# Antibody Fv mutations against a prenyltransferase/squalene oxidase repeat-containing protein

The target is a prenyltransferase/squalene oxidase repeat-containing protein from Candidatus Aquicultor secundus, possibly a single domain of it.

Target sequence: YKGGFTLMAFGRNSIQPQNPDLINQTIYYLSNEQNDDGGFGPWKNHPIGSDPWSTGITLVGLTSYPGLVDKKVIERAVEWLCKNQLPSGYWKYHFIDEGSAYAYWGLTEALKFLGEI

Starting heavy and light chains, each numbered sequentially: VH: DVQLQESGPSLVKPSQTLSLTCSVTGDSISSDEWSWIRKFPGNRLEYMGYVYNDRSNDYNPSLKSRISITRDTSKNQYYLDLNSVTTEDTATYYCANLTDGYWGQGTLVTVSA VL: DIVLTQSPATLSVTPGNSVSLSCRASQSVNILLHWYQQKSHESPRLLIKFAFILYSGIPSRFSGSGSGTDFTLSINSVETEDFGMYFCQQWSRYTRTFGGGTKLEIK

The two are predicted to dock like this:
Amino acid sequence: YKGGFTLMAFGRNSIQPQNPDLINQTIYYLSNEQNDDGGFGPWKNHPIGSDPWSTGITLVGLTSYPGLVDKKVIERAVEWLCKNQLPSGYWKYHFIDEGSAYAYWGLTEALKFLGEI
Amino acid sequence: DVQLQESGPSLVKPSQTLSLTCSVTGDSISSDEWSWIRKFPGNRLEYMGYVYNDRSNDYNPSLKSRISITRDTSKNQYYLDLNSVTTEDTATYYCANLTDGYWGQGTLVTVSA
Amino acid sequence: DIVLTQSPATLSVTPGNSVSLSCRASQSVNILLHWYQQKSHESPRLLIKFAFILYSGIPSRFSGSGSGTDFTLSINSVETEDFGMYFCQQWSRYTRTFGGGTKLEIK
Repeated sequence: YKGGFTLMAFGRNSIQPQNPDLINQTIYYLSNEQNDDGGFGPWKNHPIGSDPWSTGITLVGLTSYPGLVDKKVIERAVEWLCKNQLPSGYWKYHFIDEGSAYAYWGLTEALKFLGEI
Repeated sequence: DVQLQESGPSLVKPSQTLSLTCSVTGDSISSDEWSWIRKFPGNRLEYMGYVYNDRSNDYNPSLKSRISITRDTSKNQYYLDLNSVTTEDTATYYCANLTDGYWGQGTLVTVSA
Repeated sequence: DIVLTQSPATLSVTPGNSVSLSCRASQSVNILLHWYQQKSHESPRLLIKFAFILYSGIPSRFSGSGSGTDFTLSINSVETEDFGMYFCQQWSRYTRTFGGGTKLEIK
């Protein structure tokens, strides 16, 4: 999840890092951390599995770089969020408001990304 | 571009095994889901199942006892085996990547004595 | 299994007019619903992903809407190449299912 925050900081603030390879390396790392169900956890194969907070913030980060991220990674995470969304519109998380806020933000950014191309 | 091509017999006798091959070019089958779908007379589409990674295959429950979907990544091909066919298995069979919406041309398989 | 019910079964339209095709799911599929077009002797063509995301290369006269159980595919100003079968397909469950289809034909 730390990589998602890093990508979010650079992408959303229109700031480029001193080492441009950092962005590519972080996108590669996060893409390889995607669980088999399409979601993200604190790290790959974490015992809690995929969670809405980690999935949400990772989507925010990855969608800040449309030319670099694999579209299939984004689509699989959207699928996970949709399959795991409660009828209330929330997601299960130990801090339900925070988990759902990041899940919603990530989902919204991902759908915008997919609708643009 | 990604292309999928079905191959196999067009006529199979009842009680035999229907075996089809999907050849994929333009993408690797080592990742993503690669599916078989069939279209019956009357335009009804039925999802049959997929192969995904080496970790799981998921089959339509109505076919689970007689279907097998396998792959050979070195040939970039995946396969359908449907055992104990009846005339009700007569359909056009498609291989497809449903995630990206790529489909083969389809192959008509008739089950008839 | 999730049953997808498409209506009407056949829709006759004069080119230039707009139409709406309905797909109703027996239980919620969230936005995990795709729309396909299939013309005679062709493979299905993906039009819409995630209920409303227009697939690459698909004309903007196509649009999708809905979530949960009720979905609509709209075609603004139908063109002659739009005639054919339209299917909805859900992937909310591992056993993916298709609707019975709507035939769009010239009036």

All structures here are modeled, so every effect on binding is a prediction and not a measurement.

## Candidate 1

Q: What happens with R to N at heavy position 55 (CDR-H2) and F to N at light position 50 (CDR-L2)?

A: The pair is computed to be strongly unfavorable, and the start remains the working design. Heavy R55 forms a salt bridge with target D36, while light F50 rests on target E75, V78 and L114. Asparagine offers neither the charge nor the broad nonpolar face. The variant has no reliable pose, and either loss could be responsible.

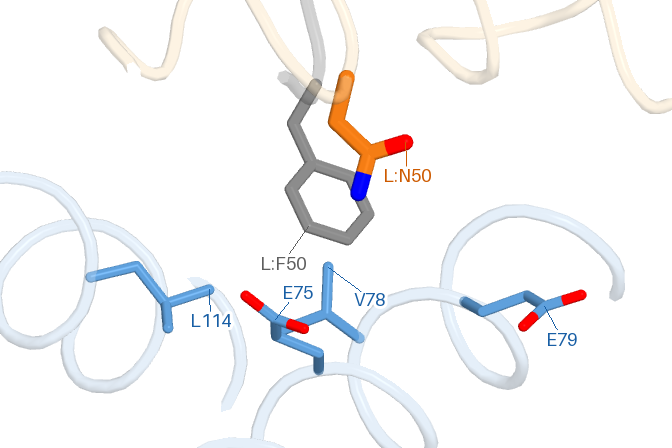
Light F to N at position 50, overlaid on the earlier pose near target E75, V78, E79 and L114 (old side chain gray, new orange, target blue). Only one of the repeated predictions is pictured each time, with dashes for its possible hydrogen bonds; the text follows the consensus of the predictions, so the two can differ.

## Candidate 2

Q: How does R to E at light position 96 (CDR-L3) fare?

A: It is computed to be favorable and enters the working design. The arginine only grazes target E79, the glutamate makes no lasting contact, and heavy Y52 loses its hydrogen bond to target R76. These contacts do not explain the gain.

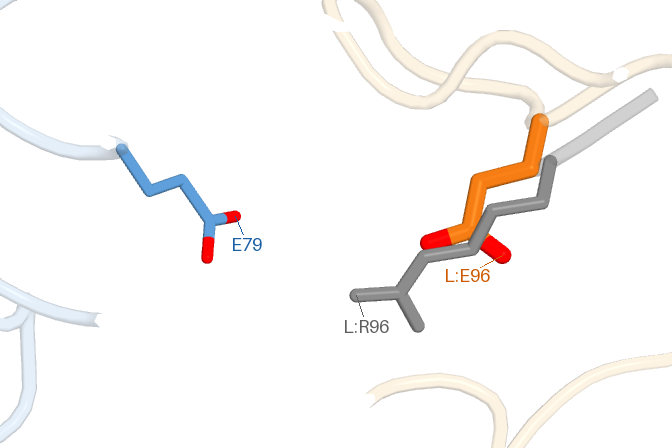
Light R to E at position 96, with target E79.

## Candidate 3

Q: What does F to D at light position 50 do on its own?

A: This mutation is computed to be highly unfavorable and is dropped. The ring's packing against target E75, V78 and L114 gives way to an uncertain pose. Aspartate is short and would bring negative charge beside E75, which suggests that this spot needs a large nonpolar side chain.

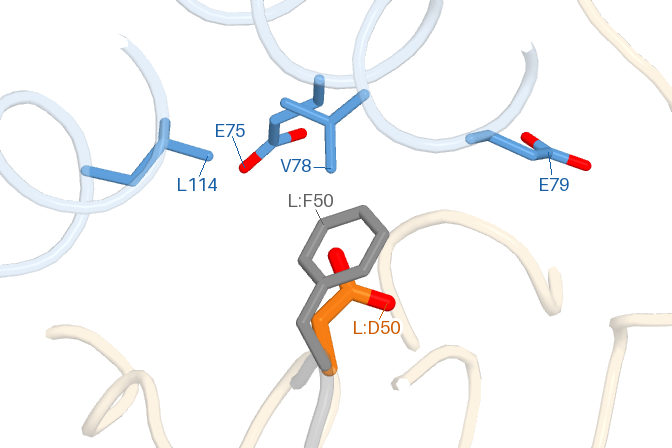
Light F to D at position 50, overlaid on the earlier pose near target E75, V78, E79 and L114.

## Candidate 4

Q: What follows from N to S at heavy position 53 (CDR-H2), L to S at light position 32 (CDR-L1) and F to M at light position 50?

A: The set is computed to be unfavorable, so the working design stands. The antibody settles in a different pose. Light L32 lies against target E79, C82 and K83, whereas serine only brushes Q85. Light M50 meets target C82 instead of the phenylalanine's patch, and heavy position 53 loses its faint contact with target D36. Trimming two hydrophobic anchors may let the antibody shift.

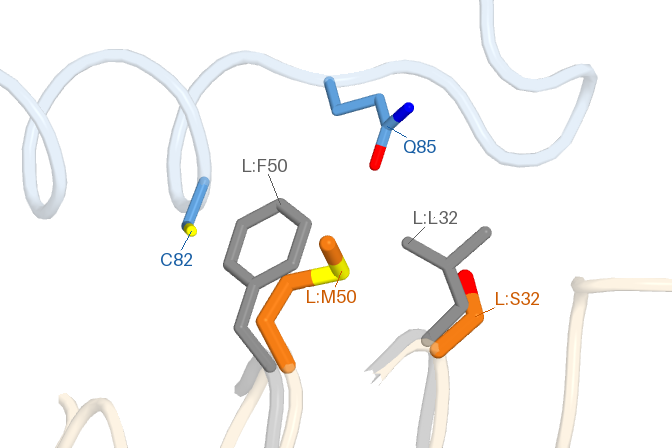
Light F to M at position 50 and L to S at position 32, with the old binder overlaid on the new pose near target C82 and Q85.

## Candidate 5

Q: What is the effect of R to H at heavy position 55 with N to F at light position 30 (CDR-L1)?

A: Together they are computed to be very unfavorable, and neither is kept. Light N30 packs against target C82 and hydrogen-bonds to its backbone and to Q85, bonds a phenyl ring cannot make. Histidine, shorter and mostly uncharged, is a poor substitute in heavy R55's salt bridge with target D36. Both may contribute to the lack of a dependable pose.

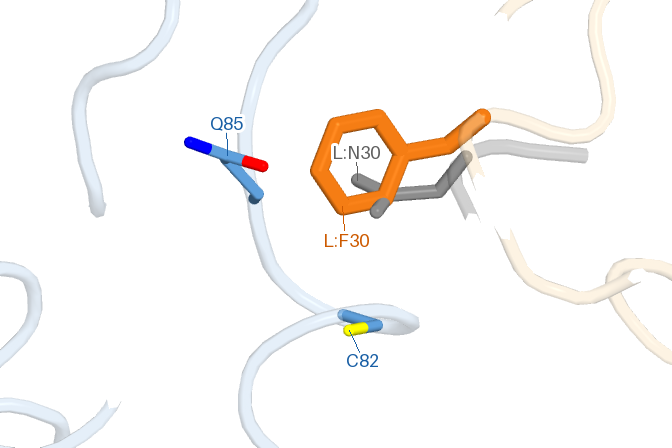
Light N to F at position 30, overlaid on the earlier pose near target C82 and Q85.

## Candidate 6

Q: How do Y to I at heavy position 52 (CDR-H2) and S to I at light position 92 (CDR-L3) compare with the working design?

A: They are computed to be strongly unfavorable and are set aside. Heavy Y52 leans on target D36, and light S92 skims target K83. With the isoleucines, no pose is trustworthy. Branching near the backbone might strain either loop, but the contacts do not settle the cause.

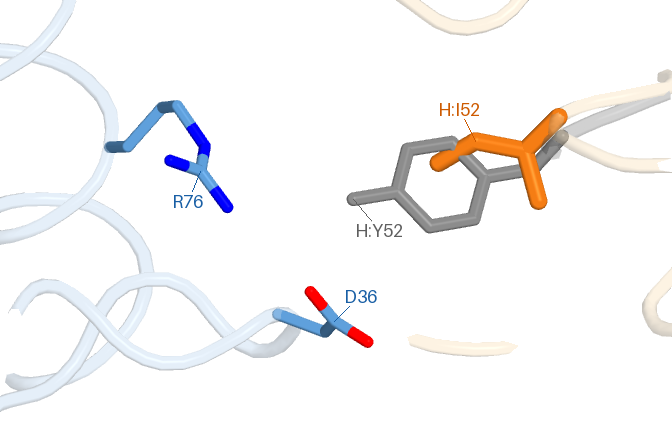
Heavy Y to I at position 52, overlaid on the earlier pose near target D36 and R76.

## Candidate 7

Q: What comes of D to Q at heavy position 100 (CDR-H3), I to M at light position 31 (CDR-L1) and K to Y at light position 49 (framework)?

A: The trio is computed to be sharply unfavorable and is discarded. Heavy D100 pairs with target K72, despite lying near the like-charged E75. Light K49 pairs with that E75, and light I31 packs against target C82 and L111. Removing the charges behind two salt bridges plausibly explains why the model cannot place the variant reliably.

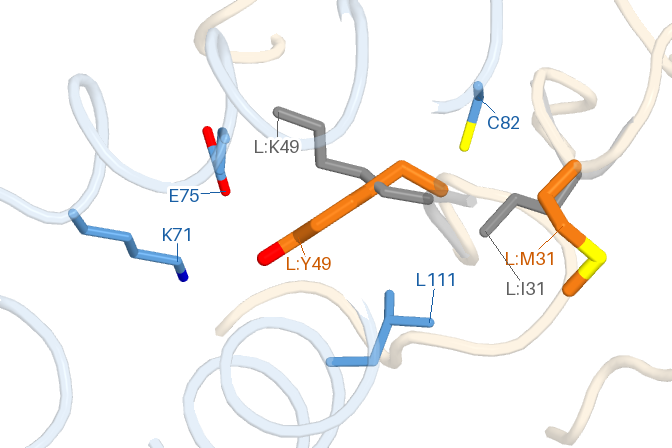
Light K to Y at position 49 and I to M at position 31, overlaid on the earlier pose near target K71, E75, C82 and L111.

## Candidate 8

Q: What about Y to Q at heavy position 52 alone?

A: The effect is computed to be about neutral, and tyrosine stays. Its ring packs against target D36, while glutamine holds no steady contact, so that packing appears dispensable.

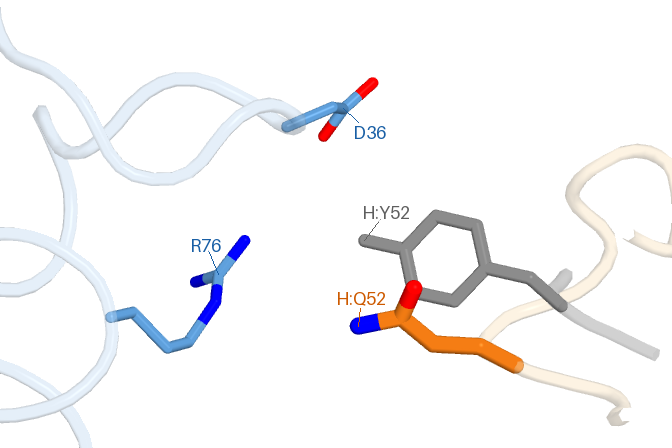
Heavy Y to Q at position 52, with target D36 and R76.

## Candidate 9

Q: What results from K to H at light position 49?

A: Histidine is computed to be unfavorable, so lysine remains. The salt bridge with target E75 dwindles to a glancing contact, and light F52 comes off target L111. Heavy Y52 regains its hydrogen bond to target R76, apparently without compensating. Lysine's reach and charge seem to suit E75.

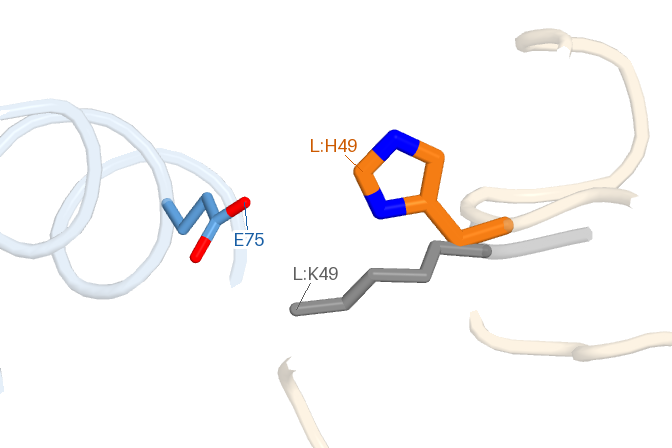
Light K to H at position 49, with target E75.

## Candidate 10

Q: How does the design respond to I to Y at light position 31 and F to L at light position 50?

A: The combination is computed to be heavily unfavorable and is not adopted. Light I31 covers target C82 and L111, and light F50 covers target E75, V78 and L114. The variant's pose is uncertain. Tyrosine may crowd one patch, or leucine underfill the other, so shape probably matters as well as hydrophobicity.

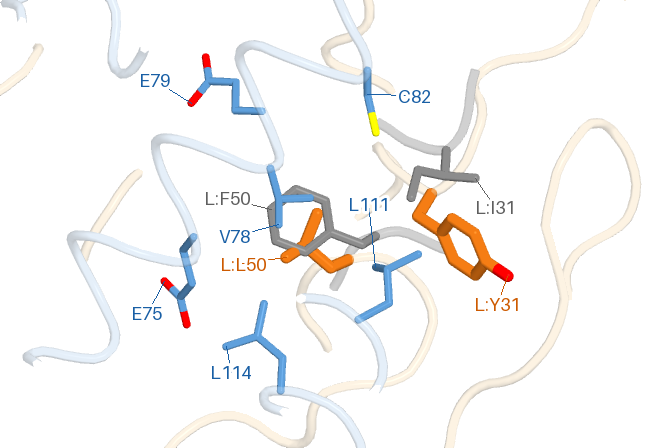
Light F to L at position 50 and I to Y at position 31, with target E75, V78, E79, C82, L111 and L114.

## Candidate 11

Q: What do three light mutations do: L to D at position 32, I to Y at position 53 (CDR-L2) and S to E at position 92?

A: They are computed to be strongly unfavorable, leaving the working design unchanged. No convincing pose emerges. Aspartate would put an acid where light L32 packs against target E79, C82 and K83. Tyrosine may be too bulky where light I53 meets target L114 and G115. Light S92 has only a marginal contact with target K83 to lose, though no single mutation can be blamed.

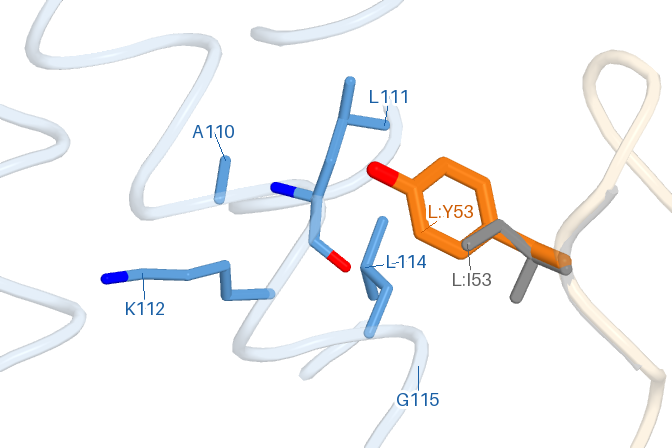
Light I to Y at position 53, overlaid on the earlier pose near target A110, L111, K112, L114 and G115.

## Candidate 12

Q: What happens with F to K at light position 50 and W to H at light position 91 (CDR-L3)?

A: This pair is computed to be very unfavorable and is left behind. The model finds no secure pose once light F50's packing on target E75, V78 and L114 and light W91's on target E79 are disturbed. Lysine could in principle pair with E75, but it likely covers the nonpolar V78 and L114 poorly.

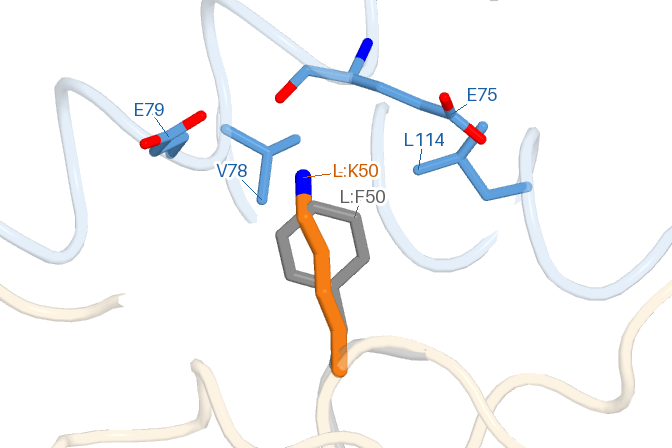
Light F to K at position 50, overlaid on the earlier pose near target E75, V78, E79 and L114.

## Candidate 13

Q: How do E to R at heavy position 33 (CDR-H1) and Y to H at light position 55 (CDR-L2) fare?

A: Computed to be favorable, both join the working design. Heavy E33 has no stable contact, but arginine forms a salt bridge with target E79, albeit near the positive K83. Heavy Y52 also recovers its hydrogen bond to target R76. Light position 55 has no steady contact before or after, so the new bridge is the likelier cause, though it is not tested alone.

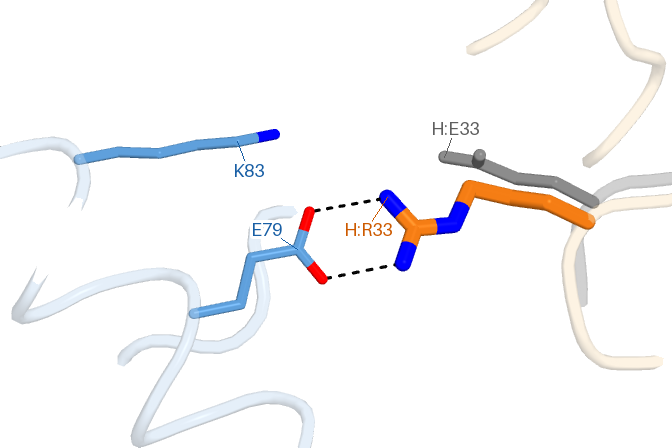
Heavy E to R at position 33, with target E79 and K83.

## Candidate 14

Q: What follows from R to N at heavy position 33, Y to R at heavy position 52 and K to R at light position 49?

A: The set is computed to be strongly unfavorable and is dropped. Heavy N33 loses the bridge to target E79, and heavy R52 keeps neither of tyrosine's contacts with target D36 and R76. Light R49 preserves the bridge to target E75 but approaches the positive K71. These costs seem to outweigh light W91's renewed packing on target E79.

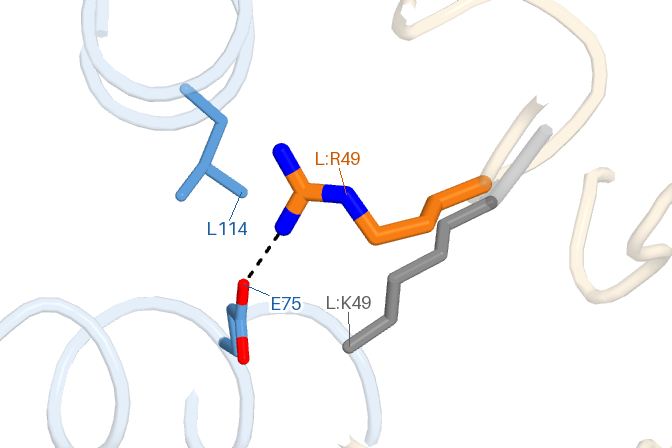
Light K to R at position 49, with target E75 and L114.

## Candidate 15

Q: What is the effect of Y to W at heavy position 52 with S to F at light position 92?

A: It is computed to be roughly neutral, and neither is retained. Tryptophan still packs against target D36 and trades the hydrogen bond to R76 for packing. Phenylalanine lies against target K83, which serine only skims. Both sites seem to accommodate large rings, without net benefit.

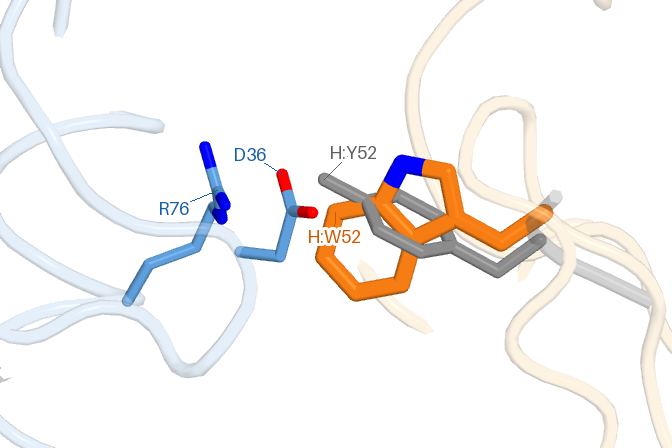
Heavy Y to W at position 52, with target D36 and R76.

## Candidate 16

Q: What comes of R to Y at heavy position 33 and N to D at heavy position 53?

A: The two are computed to be highly unfavorable, so the working design holds. Tyrosine gives up the salt bridge with target E79 and merely brushes D36. Heavy D53 loses asparagine's slight contact with target D36, perhaps through repulsion. As in candidate 14, the decline accompanies loss of heavy R33, consistent with that bridge mattering.

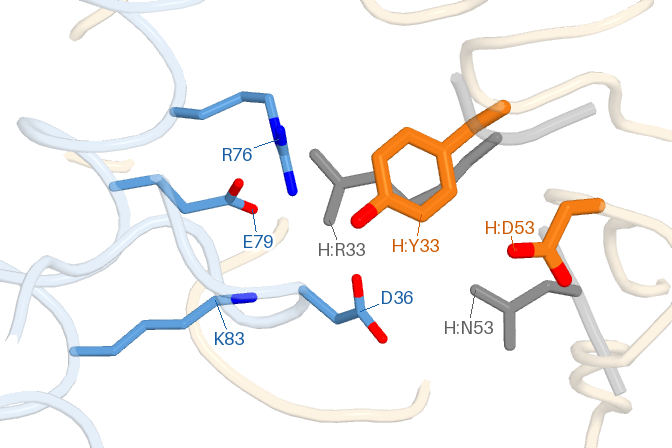
Heavy R to Y at position 33 and N to D at position 53, with target D36, R76, E79 and K83.

## Candidate 17

Q: What results from T to D at heavy position 99 (CDR-H3), W to S at light position 91 and S to M at light position 92?

A: The three are computed to be favorable and pass into the working design. Light M92 packs against target K83, whose long aliphatic stem suits methionine, and heavy D100 adds packing on target K72. Light W91 only grazes target K83 at this stage, and serine grazes both K83 and E79. Heavy D99 swaps a faint contact with target E75 for a place near the like-charged E79, an apparent liability. The added packing may help, but light F92 also packs there in a neutral candidate, so the credit stays shared.

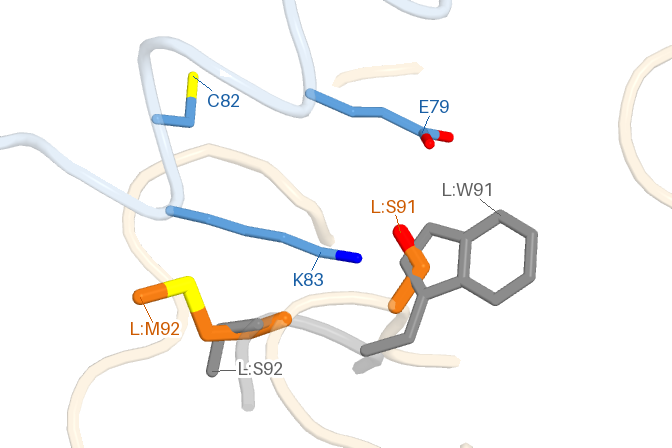
Light S to M at position 92 and W to S at position 91, with target E79, C82 and K83.

## Candidate 18

Q: What do Y to Q at heavy position 52, R to Q at light position 93 and Y to N at light position 94 (both CDR-L3) do?

A: Their effect is computed to be essentially neutral, and they are not carried forward. Heavy Q52 replaces the hydrogen bond to target R76 with packing on D36 and a bond to its backbone. Heavy N53 also bonds to target D36. Neither light position has a steady contact before or after, so this looks like an even exchange.

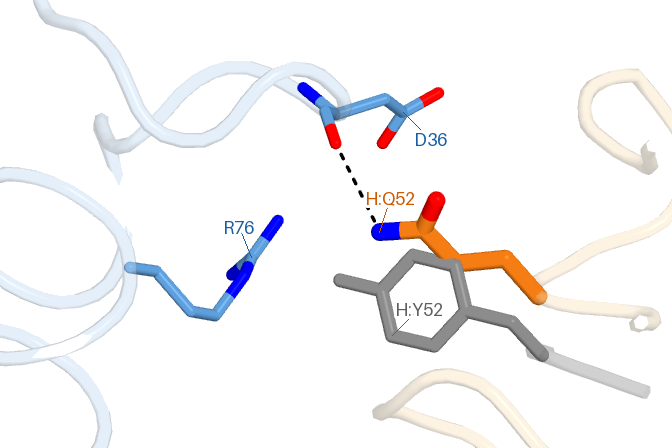
Heavy Y to Q at position 52, with target D36 and R76.

## What the predictions favor

Candidate 17 is the best design overall, combining its mutations with those of candidates 2 and 13. It is computed to be far more favorable than the start, with a confidently modeled interface.

Final sequences: VH: DVQLQESGPSLVKPSQTLSLTCSVTGDSISSDRWSWIRKFPGNRLEYMGYVYNDRSNDYNPSLKSRISITRDTSKNQYYLDLNSVTTEDTATYYCANLDDGYWGQGTLVTVSA VL: DIVLTQSPATLSVTPGNSVSLSCRASQSVNILLHWYQQKSHESPRLLIKFAFILHSGIPSRFSGSGSGTDFTLSINSVETEDFGMYFCQQSMRYTETFGGGTKLEIK

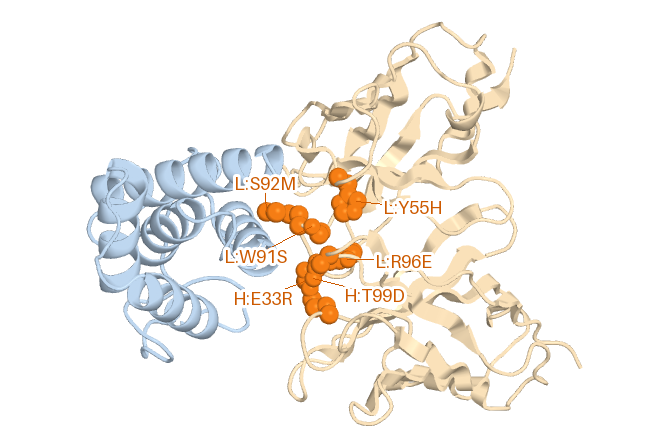
The final complex, with the target pale blue, the binder pale orange and side chains that differ from the start as orange spheres.

The predictions favor nonpolar side chains over the target's helical surface: light F50 on E75, V78 and L114, light I31 on C82 and L111, light L32 on E79, C82 and K83, light F52 on L111, and light I53 on L114 and G115. Every candidate that replaces light F50 fares worse, although only aspartate is tested alone.

Around this core, they favor complementary charges. Acidic heavy D27, D32 and D100 meet target K72, while basic light K49, heavy R33 and heavy R55 meet target E75, E79 and D36, respectively. The amide of light N30 supplies hydrogen bonds to target C82 and Q85. Heavy position 52 is more flexible, accepting tyrosine, glutamine or tryptophan, and light position 92 accommodates methionine or phenylalanine against target K83.

The modeled results argue against putting small or charged residues in the hydrophobic core, enlarging its isoleucines to tyrosine, or removing the charges that form salt bridges. Much of that evidence comes from combined mutations, so it is firmest for keeping light F50 and K49.